# Mutating a nanobody against a winged helix-turn-helix domain

The target is a winged helix-turn-helix domain-containing protein from Eubacteriales. The binding site combines its N-terminal strand with nearby helices and loops, and the binder is a 126-residue nanobody, numbered sequentially along its chain.

Target sequence: MIMDIERRCVTIRGQIIELTQKEYMILELLMTHQDKVFTKANLYESIWEDRYLGDDNVIKAHMSHLRNKLKKANPKTQYIETVWGLGYRLYKNRS

Starting design: DVQLVESGGGLVQAGGSLRLSCAASGFTFKNAYMYWGRQAPGKGREWVSGIKPSGNSKAYASSVKGRFTISRDNAKNTLYLQMNNLKPEDTALYYCVKATIIIYAEEYTTKRTYYWGQGTQVTVSS

Predicted complex (target, then binder):
């Protein structure tokens, strides 16, 4: 998966992935901070620029759509990891 | 074609002020990380200041912090550097710099490529 930040373009196996503005912003944040675990509050406040009140549905819905689009483009690779009890990060696969 | 055209340099007395401008074209300016760099006579290039695409985050070299202010106008595709309380050691060729950033998820690798303009001369006399 390749992200060109200037063009706001994401490709997997040469295929351009059509992302919504929020999906792109989530992915960009994870990719530019590859070792950081983002809590739901971190993601919400960074992207919506508003106070997080604990409503998980907005983040979960966008994350689900983003993950489904990435999985459709490359079913063999997990790009986004859920870190149990903490949040989300870019998947770091060494195997 | 990426074009970065700096202007606003000149000769100024110590303690004076100058405002540099950079007219940018050939890329999506509002999405680009932008920088000012400089090269003093007989020295290597050094970074002066940087600004994120939104303009909400700015960075400065310690030698200019508190005296220089970076800003951008994304509607005009223009980068600015306000230089106050200028010192003779600020004498340099000042460059507008654009970064291209490509991230490779599987390799955990970020490729940064920098484009430098032609520069504008700033000379500070005592």
């Amino acid at each position: 998966m390749i992200m060109d930040i200037e063009r706001r373009c994401v490709t997997i196996r040469g295929q351009i992935i059509e992302l919504t503005q929020k999906e792109y912003m989530i992915l960009e944040l994870l990719m530019t901070h590859q070792d950081k675990v983002f809590t739901k509050a971190n993601l919400y406040e960074s992207i919506w620029e508003d106070r997080y009140l604990g409503d998980d549905n907005v983040i979960k819905a966008h994350m689900s759509h983003l993950r489904n689009k990435l999985k459709k483009a490359n079913p063999k690779t997990q790009y986004i990891e859920t870190v149990w009890g903490l949040g989300y990060r870019l998947y770091k696969n060494r195997s | 074609d990426v074009q970065l055209v700096e202007s606003g340099g000149g000769l100024v007395q110590a303690g004076g002020s100058l405002r540099l401008s950079c007219a940018a074209s050939g890329f999506t300016f509002k999405n680009a990380y932008m920088y000012w760099g400089r090269q003093a006579p007989g020295k290597g290039r050094e970074w002066v200041s940087g600004i994120k695409p939104s303009g909400n985050s700015k960075a400065y070299a310690s030698s200019v912090k508190g005296r220089f202010t970076i800003s951008r106008d994304n509607a005009k595709n223009t980068l600015y550097l306000q230089m106050n309380n200028l010192k003779p050691e600020d004498t340099a060729l000042y460059y507008c710099v654009k970064a291209t950033i490509i991230i490779y998820a599987e390799e955990y690798t970020t490729k940064r490529t920098y484009y430098w303009g032609q520069g504008t001369q700033v000379t500070v006399s005592s």

All structures and binding effects here are computed predictions, not experimental measurements.

The binder's CDR3 runs alongside the target's N-terminal strand, with Ile101, Ile103 and Ala105 making backbone hydrogen bonds to target Ile5, Met3 and Met1. Each mutant is compared with the working design, the best so far. Mutated residues always belong to the binder, and the partners they touch to the target.

## Phe27Tyr and Tyr108Trp

Phe27 in CDR1 rests against Glu6, while Tyr108 in CDR3 touches Gln34 and Lys92 and hydrogen-bonds to the Gln34 backbone. With both mutations in place, the binder is predicted to underperform the working design. The mutant cannot be placed reliably, so neither enlarged side chain can be singled out.

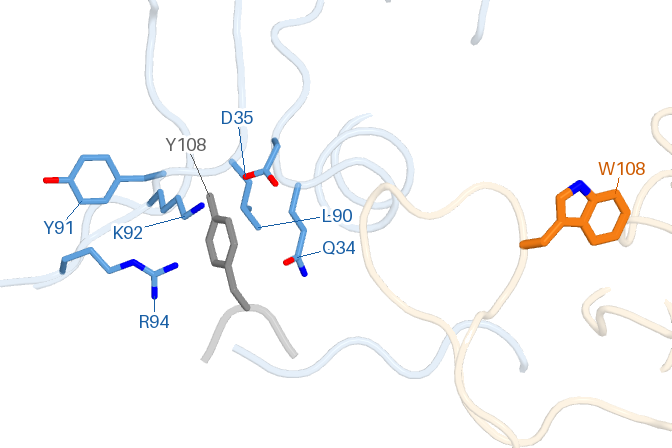
Tyr108Trp laid onto the earlier pose near target Gln34 and Lys92, with the old side chain gray, the new one orange and target residues blue. Dashes in these pictures mark polar contacts in a single prediction; a bond that most other predictions lack is treated as absent in the text.

## Glu106Ile

Glu106 in CDR3 hydrogen-bonds to the Met1 backbone and to Tyr79, against which it also packs. According to the structural model, Glu106Ile decreases binding. The pose is uncertain, but an isoleucine side chain cannot make those hydrogen bonds, which may explain the loss.

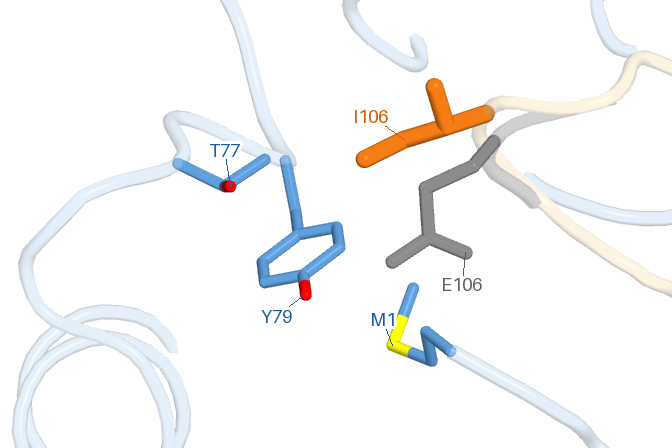
Glu106Ile with target Met1, Thr77 and Tyr79.

## Glu106Tyr

The same glutamate, bridging Met1 and Tyr79, becomes tyrosine. Once this mutation is in the sequence, affinity is expected to be lower. No dependable pose emerges; a hydroxyl on a bulky ring seems a poor substitute for a carboxylate.

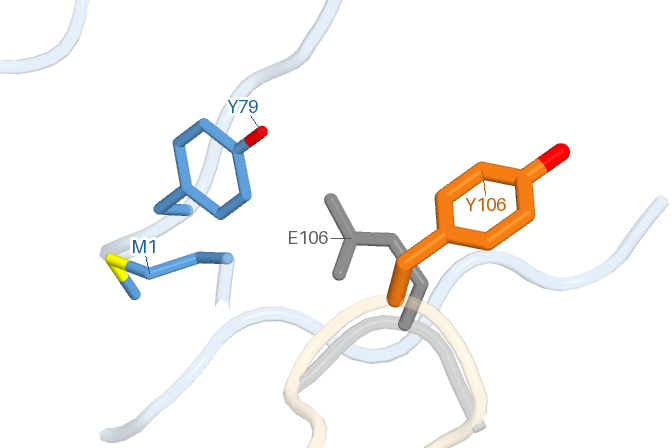
Glu106Tyr with target Met1 and Tyr79.

## Thr28Ser and Thr109Gly

Thr28 in CDR1 only grazes Glu6, and Thr109 in CDR3 has no lasting partner. The predicted outcome for engagement of the target is a loss. The pose is unresolved, and the original contacts do not explain the result.

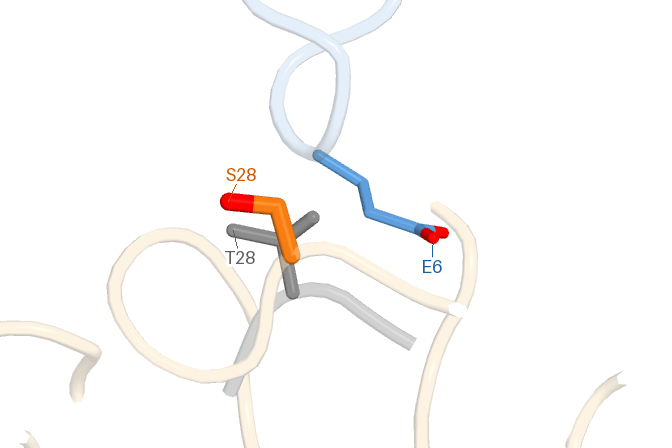
Thr28Ser with target Glu6.

## Ile102Pro

Ile102 lies against Asp4, within the paired stretch of CDR3. In the binder, this change greatly decreases predicted affinity. No reliable pose is found, but proline restricts the backbone and probably distorts the strand pairing on either side.

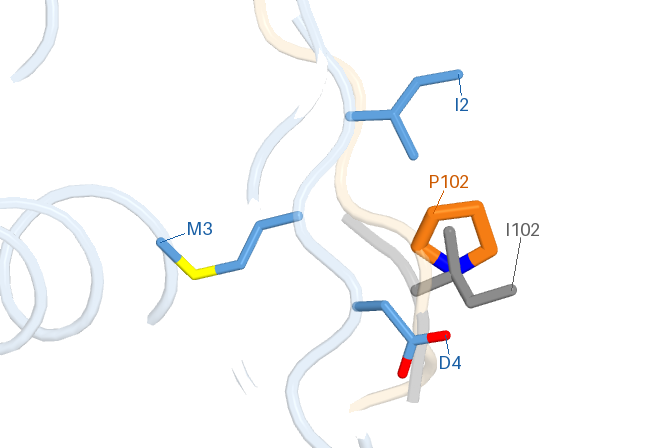
Ile102Pro with target Ile2, Met3 and Asp4.

## Tyr33Ala and Tyr108Phe

Tyr33 in CDR1 brushes Ile5, and Tyr108 hydrogen-bonds to the Gln34 backbone. With these mutations, the binder appears in the model to bind less well than the working design. Its placement is uncertain, and the missing ring at 33, the missing hydroxyl at 108 or both could be responsible.

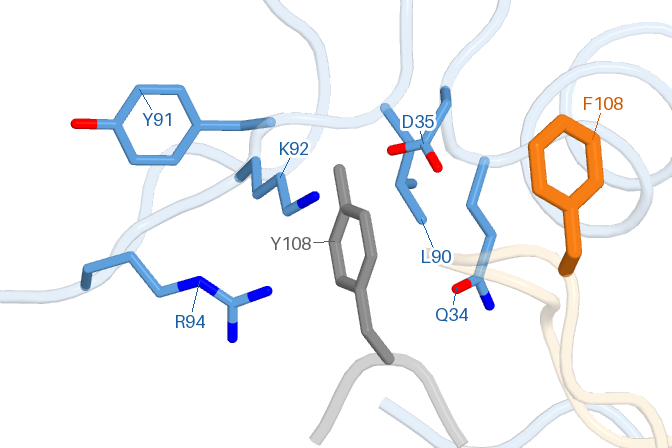
Tyr108Phe laid onto the earlier pose near target Gln34 and Lys92.

## Ile103Val and Thr109Arg

Ile103 pairs with the Met3 backbone and packs against Ile5, Met31 and Thr32; Thr109 makes no steady contact. According to the model, the mutations leave binding essentially unaffected. Val103 loses Thr32 but keeps its other partners, while Arg109 just reaches Gln34. Valine probably preserves enough hydrophobic packing. The starting sequence remains the working design.

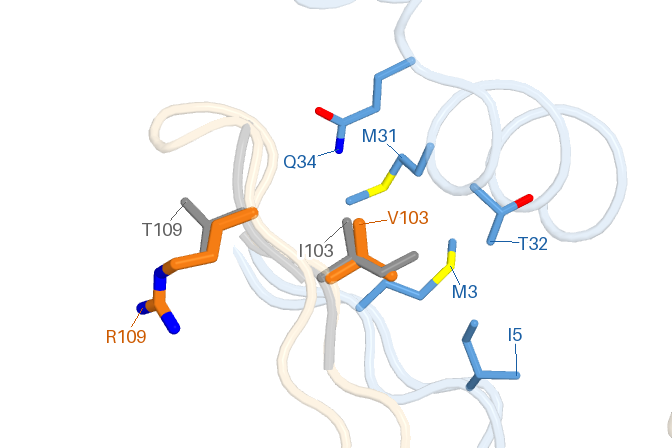
Ile103Val and Thr109Arg with target Met3, Ile5, Met31, Thr32 and Gln34.

## Ala105Phe

Ala105 in CDR3 touches only Met1, through packing and a backbone hydrogen bond. Once phenylalanine is in the sequence, predicted affinity is higher, and this mutant becomes the working design. The ring keeps Met1 and adds Met31, Tyr79, Leu90 and Tyr91, apparently filling a hydrophobic pocket beyond alanine's reach. That seems to outweigh Glu106 losing Tyr79 and Tyr108 losing its packing against Gln34.

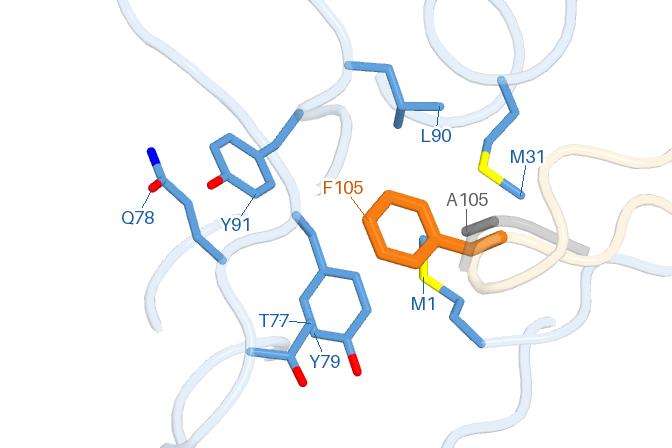
Ala105Phe with target Met1, Met31, Tyr79, Leu90 and Tyr91.

## Tyr108Gln

Tyr108 now lies against Lys92 and Asn93 and hydrogen-bonds to the Asn93 backbone. The computed outcome of Tyr108Gln is little change, and it is not kept. Glutamine only skims Gln34, Lys92 and Asn93, suggesting that the tyrosine's contacts contribute little in this design.

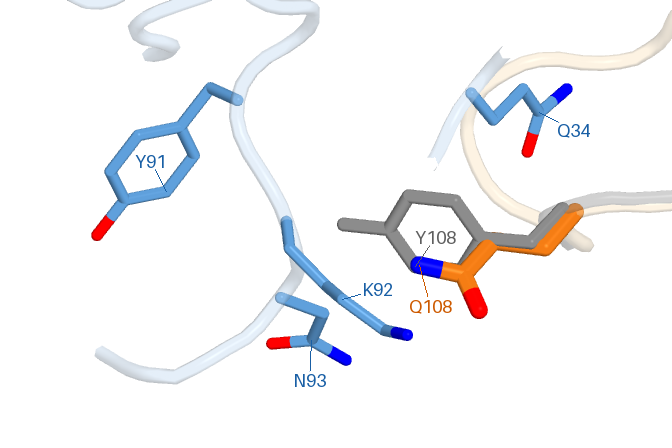
Tyr108Gln with target Gln34, Lys92 and Asn93.

## Ile103Ser and Tyr108Asp

Ile103 sits against Met3, Ile5, Met31 and Thr32, and Tyr108 against Lys92 and Asn93. Together, the changes sharply decrease the binder's predicted affinity. No trustworthy pose results. A small polar serine plausibly suits the hydrophobic patch poorly, though the aspartate may contribute.

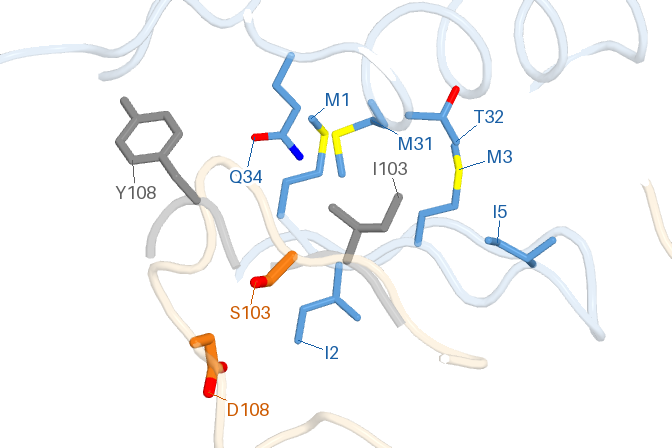
Ile103Ser and Tyr108Asp with target Met3, Ile5, Met31, Thr32 and Gln34.

## Ile103Gly

Here Ile103, with the same partners, changes alone. With glycine in place, the binder is predicted to fall far short of the working design. The backbone hydrogen bond to Met3 survives, but the packing disappears and the pose shifts. Strand pairing alone appears insufficient at this position.

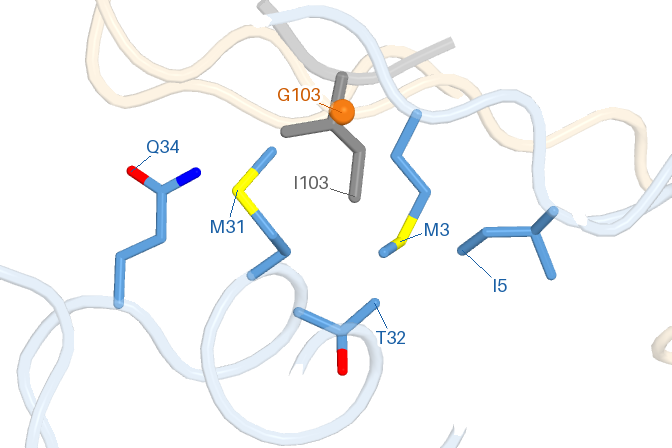
Ile103Gly with target Met3, Ile5, Met31 and Thr32.

## Thr100His

Thr100 in CDR3 makes only glancing contact with Glu6. According to the structural model, Thr100His increases binding, and it joins the working design. Histidine hydrogen-bonds to Asp4 and Arg7 and packs against Asp4 and Glu6. Its ring can both donate and accept hydrogen bonds, which probably suits this patch of mixed charge.

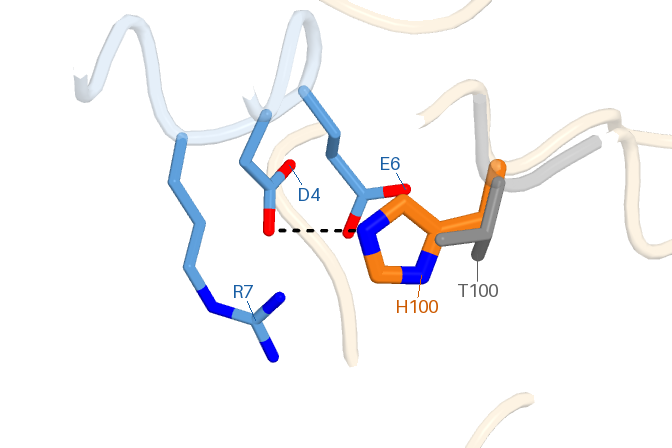
Thr100His with target Asp4, Glu6 and Arg7.

## Glu106Trp

Glu106 at this stage hydrogen-bonds only to the Met1 backbone. Once tryptophan replaces it, affinity is expected to be much lower. The new ring loses that bond and scarcely reaches Thr77. As with isoleucine and tyrosine, the likely cost is the carboxylate, well suited to the target's amino terminus.

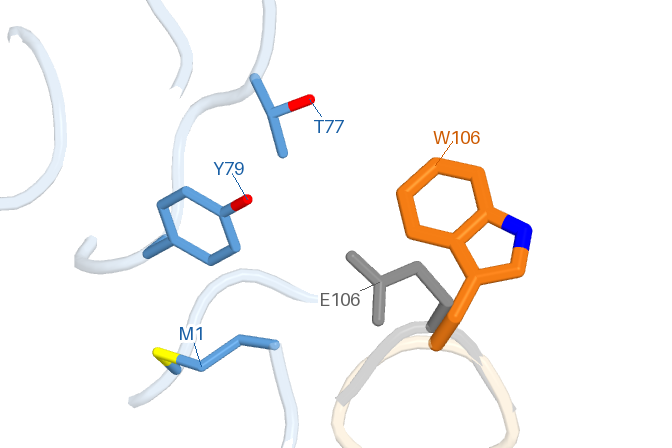
Glu106Trp with target Met1, Thr77 and Tyr79.

## Phe105Tyr and Tyr108Leu

Phe105 occupies the pocket beside Met1, while Tyr108 touches Lys92 and bonds to the Asn93 backbone. The predicted outcome for engagement is about the same, so neither mutation is kept. Tyr105 retains the pocket contacts, adds Thr77 and hydrogen-bonds to the backbones of Gln78 and Tyr91. Leu108 packs against Arg94 instead, and binder Tyr33 settles against Ile5. Gains and losses may cancel.

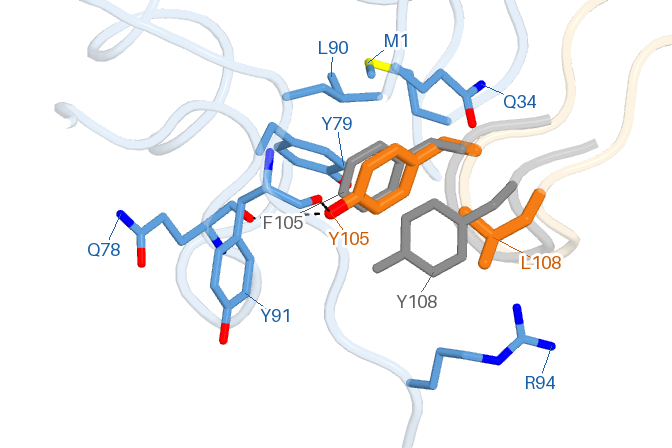
Phe105Tyr and Tyr108Leu with target Met1, Gln78, Tyr79, Leu90, Tyr91 and Arg94.

## Asn56Arg

Asn56 in CDR2 lightly touches Glu49. This change does not appreciably alter the binder's predicted affinity and is set aside. Arginine packs against Glu49 and forms a salt bridge with it, and binder Tyr33 again meets Ile5. The ion pair may only repay the cost of shedding water.

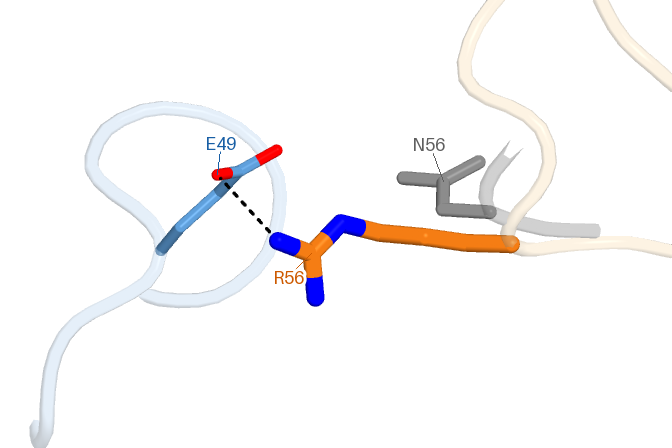
Asn56Arg with target Glu49.

## Ile103Tyr and Phe105Met

Ile103 packs against Ile5, Met31 and Thr32, and Phe105 against Met1, Met31, Tyr79, Leu90 and Tyr91. With both replaced, the binder appears in the model to bind far less well. Met105 loses Tyr91, but the other contacts persist and Glu106 regains its bond to Tyr79. Contacts alone do not explain so large a drop; either side chain may fit poorly.

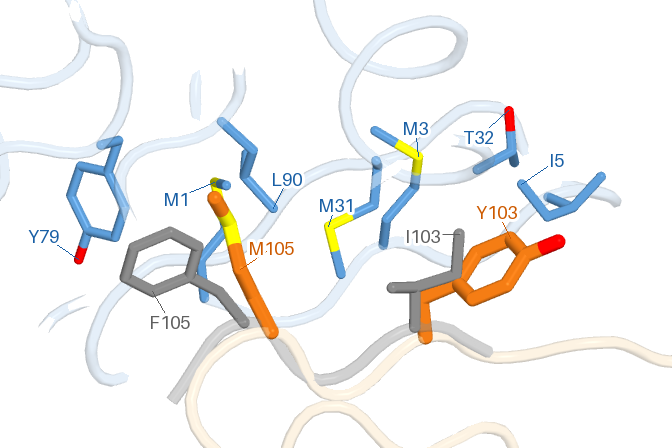
Ile103Tyr and Phe105Met with target Met1, Met3, Ile5, Met31, Tyr79 and Leu90.

## Asn31Tyr and Ala32Thr

In CDR1, Asn31 packs against Glu6 and Arg8 and hydrogen-bonds to the Glu6 backbone, while Ala32 has no steady partner. According to the model, the mutations increase binding, and both are carried forward. Tyr31 keeps the packing without the hydrogen bond, Thr32 grazes Glu6, and binder Asn56 gains a hydrogen bond to Glu49. The ring may cover the long charged side chains better, but neither mutation is tested alone.

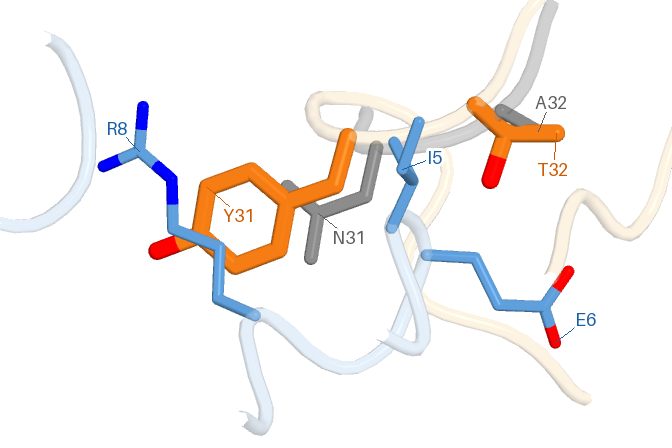
Asn31Tyr and Ala32Thr with target Ile5, Glu6 and Arg8.

## The resulting design

The best design carries Asn31Tyr, Ala32Thr, Thr100His and Ala105Phe. Its interface is modelled with confidence, and it is predicted to bind far better than the starting design.

Final design: DVQLVESGGGLVQAGGSLRLSCAASGFTFKYTYMYWGRQAPGKGREWVSGIKPSGNSKAYASSVKGRFTISRDNAKNTLYLQMNNLKPEDTALYYCVKAHIIIYFEEYTTKRTYYWGQGTQVTVSS

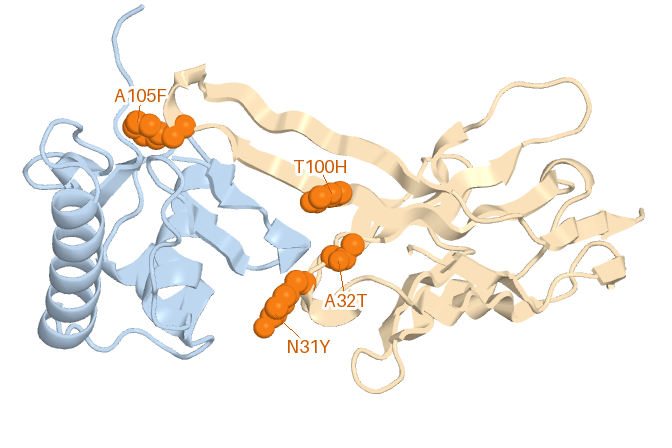
The final complex, with the target pale blue, the binder pale orange and side chains that differ from the start as orange spheres.

## What the target wants

The predictions favor an extended CDR3 whose positions 101, 103 and 105 pair with the target's N-terminal backbone. Position 103 needs a branched hydrophobic side chain against target Ile5 and Met31, and 105 an aromatic ring in the pocket lined by Met1, Met31, Tyr79, Leu90 and Tyr91.

Around this core, they favor binder Glu106 at the target's amino terminus, His100 between target Asp4 and Arg7, and the salt bridge from binder Lys98 to target Glu6, present from the start but never varied. Binder Tyr31 and Thr32 are favored as a pair. Position 108 tolerates some substitution once Phe105 is present, and arginine at 56 brings no clear gain.

The predictions argue against proline at 102, glycine at 103, and hydrophobic or aromatic replacements at 106. Serine or tyrosine at 103 and methionine at 105 are also suspect, although each appears only alongside another mutation.